# Fitting a nanobody to the edge of a fungal DRBM domain

The site on this DRBM domain-containing protein from Agaricomycetes combines strands and loops in which valine, isoleucine, proline and tryptophan lie among histidine and glutamine. A nanobody (VHH) binding here has to cover the greasy side chains without stranding their polar neighbors.

Target sequence: MDFDARIGTYTFKPWSPLWGYLPQINEWGRGQVQWHVARVGGPDHVPQFQAVPIWYGQPLVQYTCWGYTKKAAKESAARAMALSGHC

Starting nanobody: QVQLQESGGGLVQTGGSLRLSCKASGRPPEIEIAAWSRQAPGKQREFVASIFTGTGFTYYSGSVKGRFTVSRDNAKETVYLQMNDLKPEDSAVYYCAAFVDGRAGGEKRFIDYWGRGTQVTVSS

Modelled complex:
């Protein structure tokens, strides 16, 4: 089933510095969300990372996000998923 | 400017194999993600397989994992789907998609291109 075709029913807790959206998306997904994370640019001292959520094997390219750490990129992409209304 | 063309579809018996090809034409694109999807009559289009061209990592739907293999010919920008141990439920039109970095637009992340599809029919 296409992710964007879902009507989301999951209630996300507000973002916090300790727990963000990434652990909540991982919990919602029950092991079916993987993360493709790769360096895509920037000099070595200021690298840029790209994160793409993988849901039941499907890359959700519409939720791709970037950051200067792998964790920051994943957190941003997880936030985009959580706020989409489709979880 | 990117044109995708699938080929290799056809009729095959249960347990058989087919190899689909997806060739991009036009200007050389910086394709970051290539994917296969399929649609059977009266059903929603469903994801089959993907490959990230920069890392080479591949991802599969649960229904095809272990039977299908996606790969890429880095010389020609051709993406393949090797389909083994085919079952009647694999019968569908198979679509290739390519996702290209849309950075020129500022806020766009990817531009998606889709082929016209190739029919795969698996007889019992």

All structures were computed, and every effect on binding was a call made from a predicted interface, not a measurement. Numbering is sequential along each chain, not an antibody scheme. Edits were always to the binder, and each trial was compared with the parent, the best design up to then.

## 1. F99L+F110G

In the binder's CDR3, Phe99 and Phe110 both rested on target Val61, and Phe110 also met Thr64. Predicted binding was far worse than the parent's. No reliable binding mode emerged, perhaps because Val61 lost its cover, though this trial could not separate the edits.

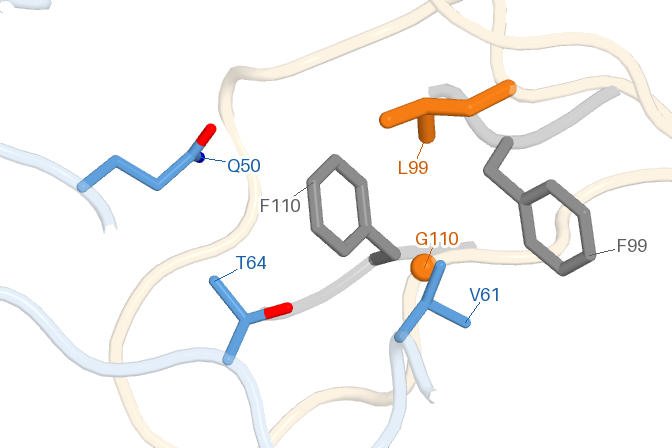
F99L+F110G laid onto the parent's pose near target Gln50, Val61 and Thr64, with old side chains gray, new ones orange and target residues blue. Throughout, dashed lines are the polar contacts of just the one model drawn; only those that persist from model to model count as bonds in the text.

## 2. K108R

Binder Lys108, in CDR3, had no steady target contact. Carrying K108R, the modelled complex appeared as stable as the parent's. The arginine reached target Trp66, but that contact brought no evident benefit, and lysine stayed.

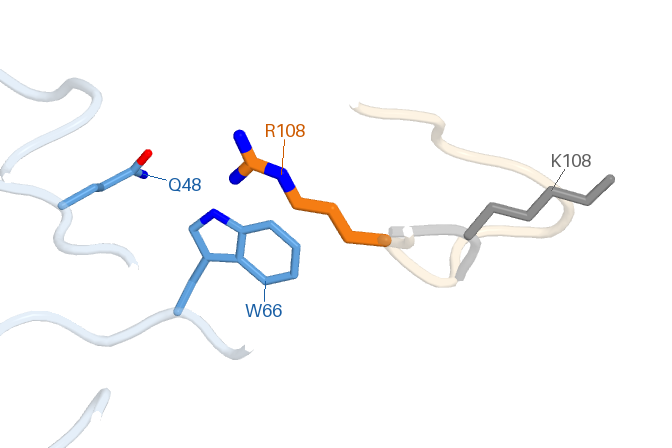
K108R near target Gln48 and Trp66, with the parent laid onto the new pose.

## 3. R109K

Binder Arg109, in CDR3, hydrogen-bonded to the backbone of target Thr64 and leaned on Trp66. In the prediction, R109K looked like a wash. Lysine lost the bond and only grazed Trp66, suggesting that neither contact was essential. Arginine was retained.

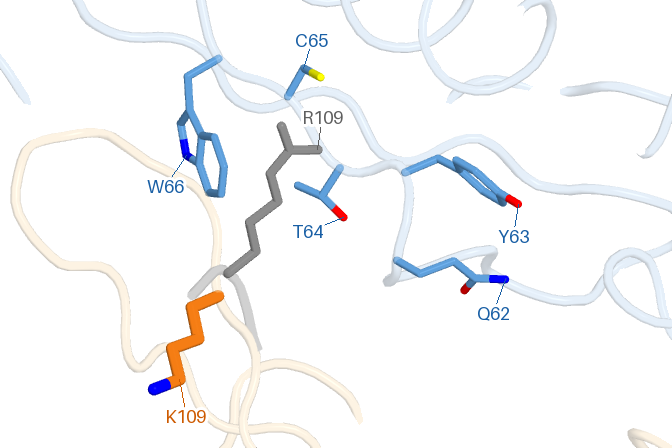
R109K beside target residues Gln62 through Trp66.

## 4. F52K+R109D

Binder Phe52, in CDR2, nestled among target His36, Val52, Ile54 and Pro59, while Arg109 met Thr64 and Trp66. The pair was predicted to bind far worse, and its placement became uncertain. Putting a charge in a largely nonpolar patch and reversing the charge at 109 were both plausible causes.

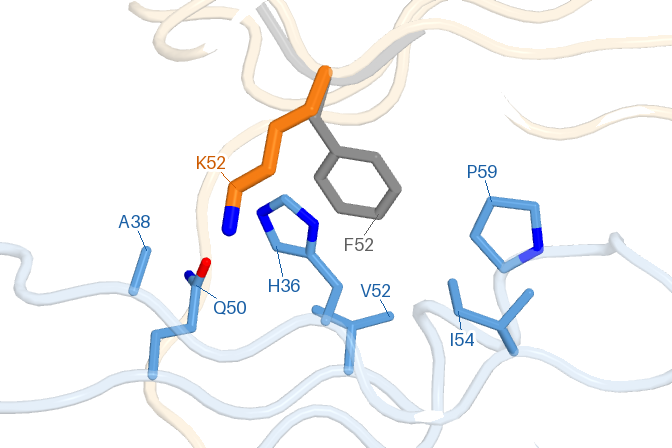
F52K laid onto the parent's pose among target His36, Val52, Ile54 and Pro59.

## 5. Y59A

Binder Tyr59, in CDR2, hydrogen-bonded to target His36 and lay against both His36 and Ile54. With Y59A, the computed complex appeared much less stable. It had no dependable pose, probably because a methyl group could replace neither the ring's surface nor its hydroxyl.

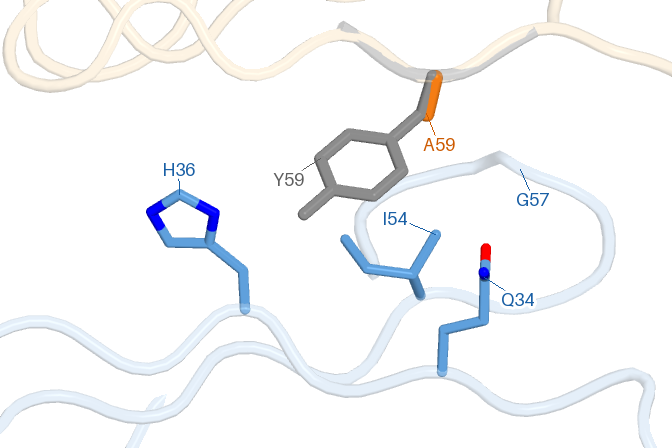
Y59A laid onto the parent's pose near target His36 and Ile54.

## 6. R109N

This edit shortened and neutralized binder Arg109, the partner of target Thr64 and Trp66. R109N looked like a step backward in predicted binding. Asparagine still touched Trp66 but lacked the backbone bond. Lysine had lost that bond harmlessly, so length or positive charge seemed the likelier requirement.

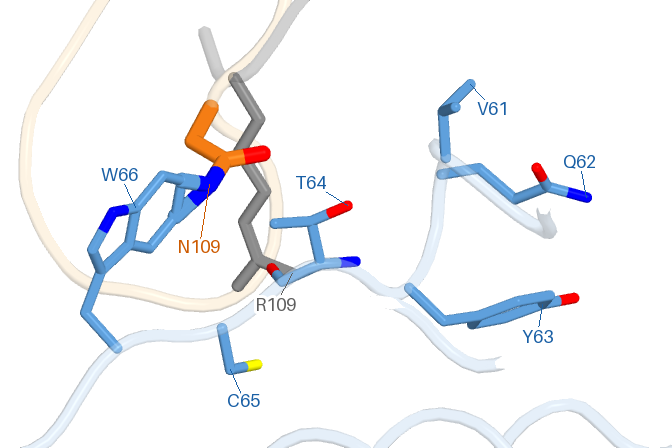
R109N beside target residues Val61 through Trp66.

## 7. S50G

Binder Ser50, in CDR2, sat against target Pro59. Computed binding was far worse, and the variant could not be placed with confidence. One small contact hardly explained so large a loss; glycine may also have loosened the strand supporting CDR2.

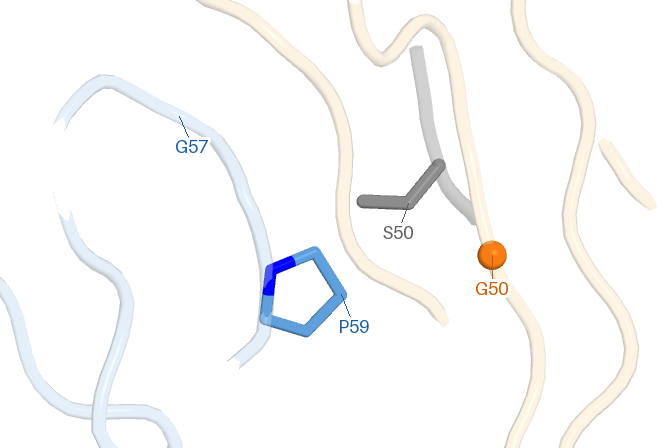
S50G near target Gly57 and Pro59.

## 8. F99L

Binder Phe99, which covered target Val61, was changed alone. Carrying F99L, the complex appeared far less stable in the model and lacked a trustworthy arrangement. Leucine is also hydrophobic, so the flat shape of the ring probably mattered. This edit alone could have accounted for trial 1.

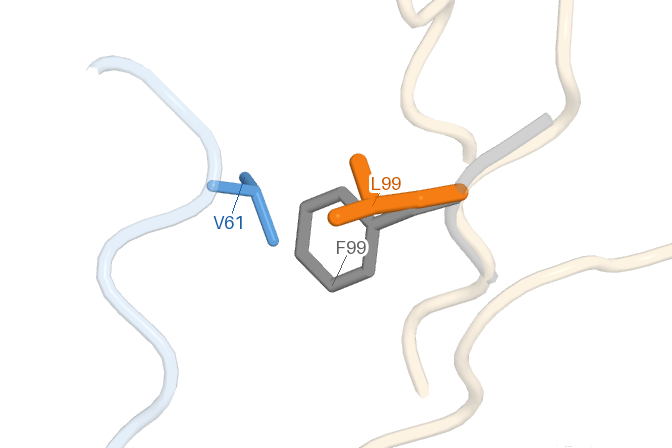
F99L laid onto the parent's pose at target Val61.

## 9. Y59R+F99M

Binder Tyr59 engaged target His36 and Ile54, and Phe99 engaged Val61. The predicted result looked like a large step backward, with no well-defined complex. Flexible chains had replaced two rings, and either edit could have been responsible.

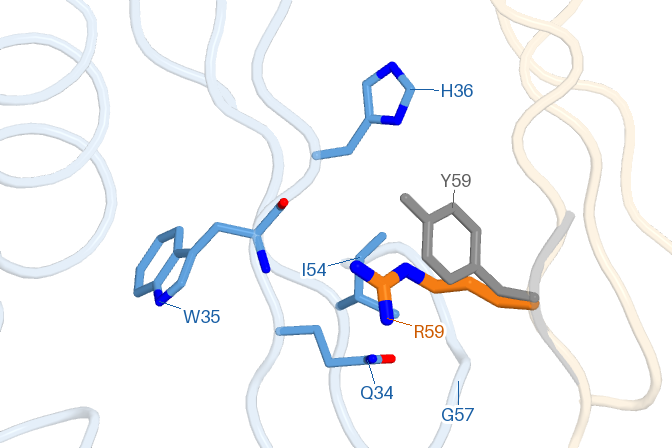
Y59R laid onto the parent's pose near target Gln34, His36 and Ile54.

## 10. F57A+D101R

Binder Phe57, in CDR2, lay against target His36; Asp101, in CDR3, had no steady partner. Predicted binding was better, and this design became the parent. Ala57 only brushed His36, Arg101 lightly touched target Val40, and binder Lys108 settled against Trp66. Less crowding at His36 or the longer, positive side chain at 101 could have helped, but neither edit was tried alone.

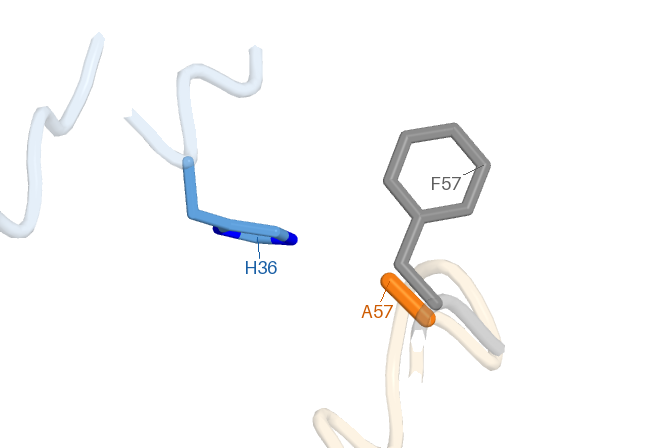
F57A beside target His36.

## 11. G54E

Binder Gly54, in CDR2, made no steady contact with the target. With G54E, the modelled complex appeared less stable than the parent's. Glutamate found no partner either, so contacts did not explain the loss. The loop may have needed glycine's backbone freedom.

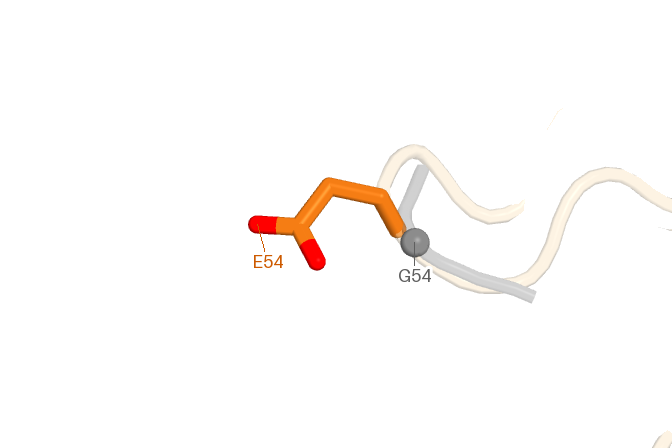
G54E, with no target residue close enough to be drawn.

## 12. F110Q

Binder Phe110 covered target Val61 and Thr64. F110Q looked like a major setback for predicted binding. Glutamine held no steady contact, and the hydrogen bond to target His36 passed from binder Thr55 to Tyr59. A polar amide was probably a poor cover for the valine and threonine methyl groups.

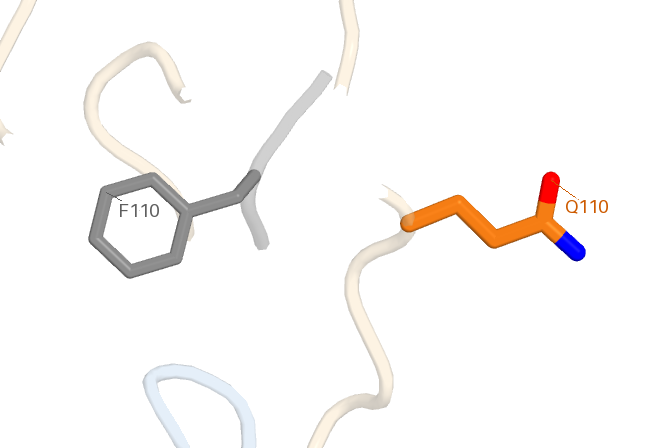
F110Q with the parent laid onto the new pose and no target residue close enough to be drawn.

## 13. F52V+A57I

Binder Phe52 bridged target His36, Val52, Ile54 and Pro59, while Ala57 only skimmed His36. Binding was computed to be far worse, and no credible pose remained. Valine may have been too short to span the patch, or isoleucine may have crowded His36.

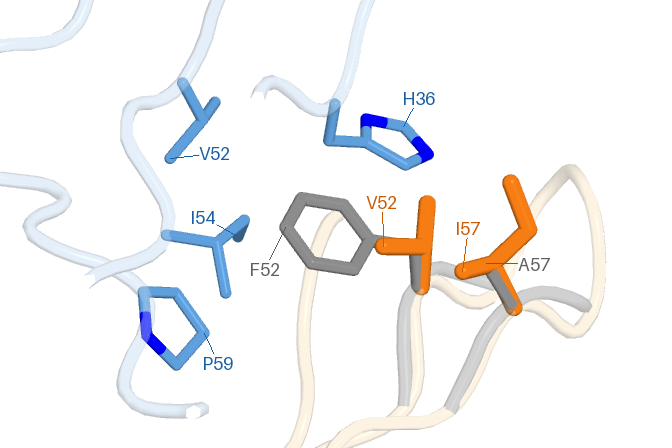
F52V+A57I laid onto the parent's pose near target His36, Val52, Ile54 and Pro59.

## 14. F110L

This edit replaced the binder ring over target Val61 and Thr64 with a branched aliphatic chain. Carrying F110L, the predicted complex appeared more stable, and it became the parent. Leucine kept both contacts and added Trp66. Elsewhere, binder Tyr59 gained target Pro59, and framework Phe47 lost target Gly57. Leucine probably supplied the nonpolar surface that glutamine lacked, in a better-fitting shape than phenylalanine.

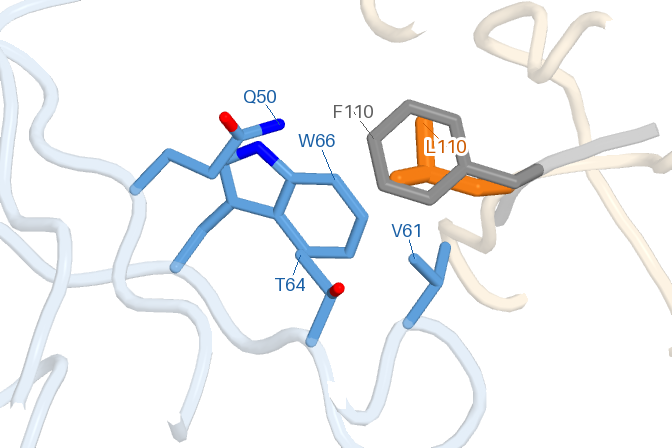
F110L among target Gln50, Val61, Thr64 and Trp66.

## 15. E32D

Binder Glu32, in CDR1, hydrogen-bonded to target Gln50. E32D looked like an improvement in the prediction and was carried forward. Aspartate made the same bond, so the contacts gave no explanation, although a shorter chain may give up less freedom when held in place.

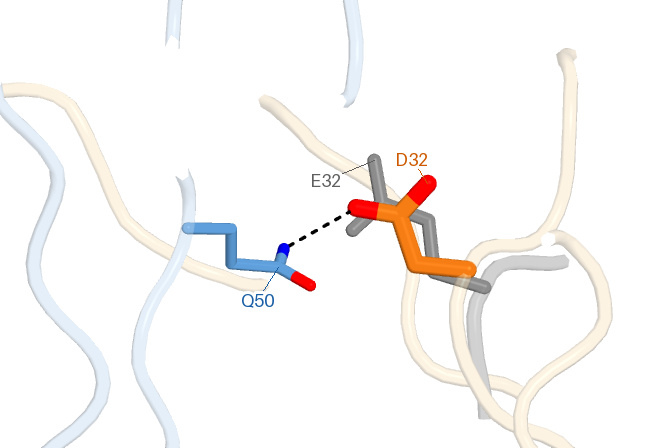
E32D beside target Gln50.

## 16. K108R

In this parent, binder Lys108 already rested on target Trp66. Predicted binding was about equivalent with K108R, and lysine stayed. Arginine kept Trp66 and added a hydrogen bond to target Gln48, but binder Arg101 lost its packing against Val40. The gain and loss may have cancelled.

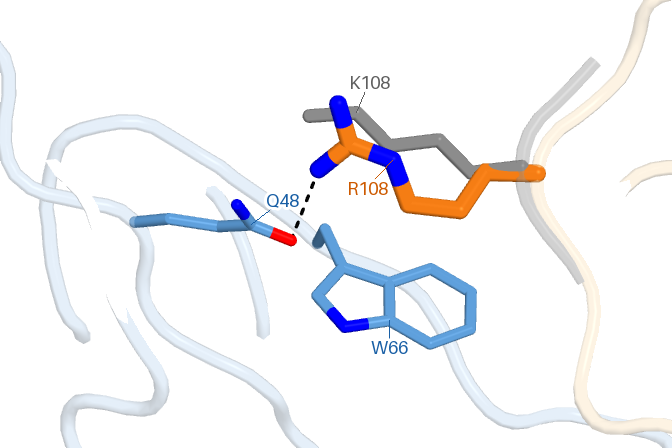
K108R near target Gln48 and Trp66.

## 17. F99H

Binder Phe99 still lay on target Val61. Carrying F99H, the computed complex appeared as stable as the parent's, and phenylalanine was kept. Histidine held Val61, although binder Phe52 lost Ile54 and Leu110 lost Val61. Set against the leucine result, this suggested that a flat ring mattered more here than hydrophobicity.

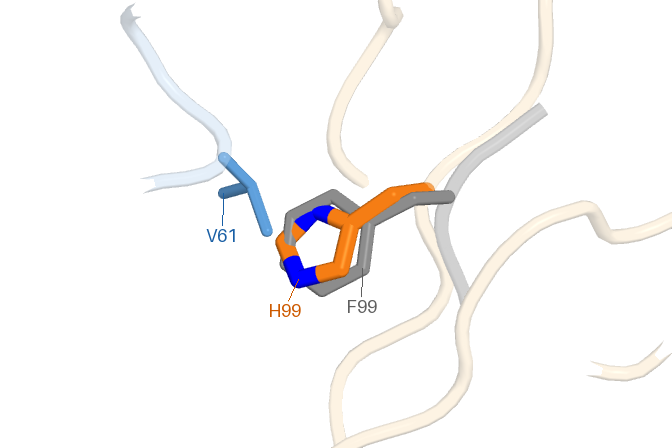
F99H beside target Val61.

## What this target wants

The best design was the one from trial 15, carrying E32D+F57A+D101R+F110L. It had a confidently modelled interface and was predicted to bind far better than the starting nanobody.

Final nanobody: QVQLQESGGGLVQTGGSLRLSCKASGRPPEIDIAAWSRQAPGKQREFVASIFTGTGATYYSGSVKGRFTVSRDNAKETVYLQMNDLKPEDSAVYYCAAFVRGRAGGEKRLIDYWGRGTQVTVSS

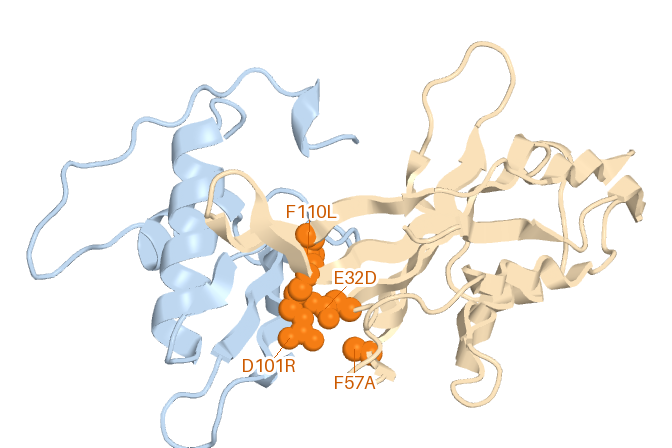
The whole final complex, with the target pale blue, the binder pale orange and the side chains that differ from the start as orange spheres.

The predictions favored nonpolar cover over two neighboring patches. On the first, formed by target His36, Val52, Ile54 and Pro59, they favored keeping the binder's Phe52 and Tyr59, although Phe52 was only ever changed alongside another residue. Binder Thr55 hydrogen-bonded to His36, and Phe47 lay against target Gln58 and Pro59. On the second, around target Val61, they favored an aromatic ring at binder position 99 and leucine at 110, which also reached Thr64 and Trp66. Binder Ile33 added cover there but was never varied.

Around these patches, the predictions favored aspartate at binder position 32, facing target Gln50, and alanine at 57 together with arginine at 101. In the final model, that arginine bonded to the backbone of target Val40 and touched Trp66. Lysine and arginine served about equally at binder positions 108 and 109, and arginine's extra contacts brought no predicted gain.

The single edits that the predictions argued against most strongly were alanine at binder position 59, leucine at 99, glutamine at 110 and glycine at 50. Asparagine at 109 and glutamate at 54 carried smaller but clear predicted costs.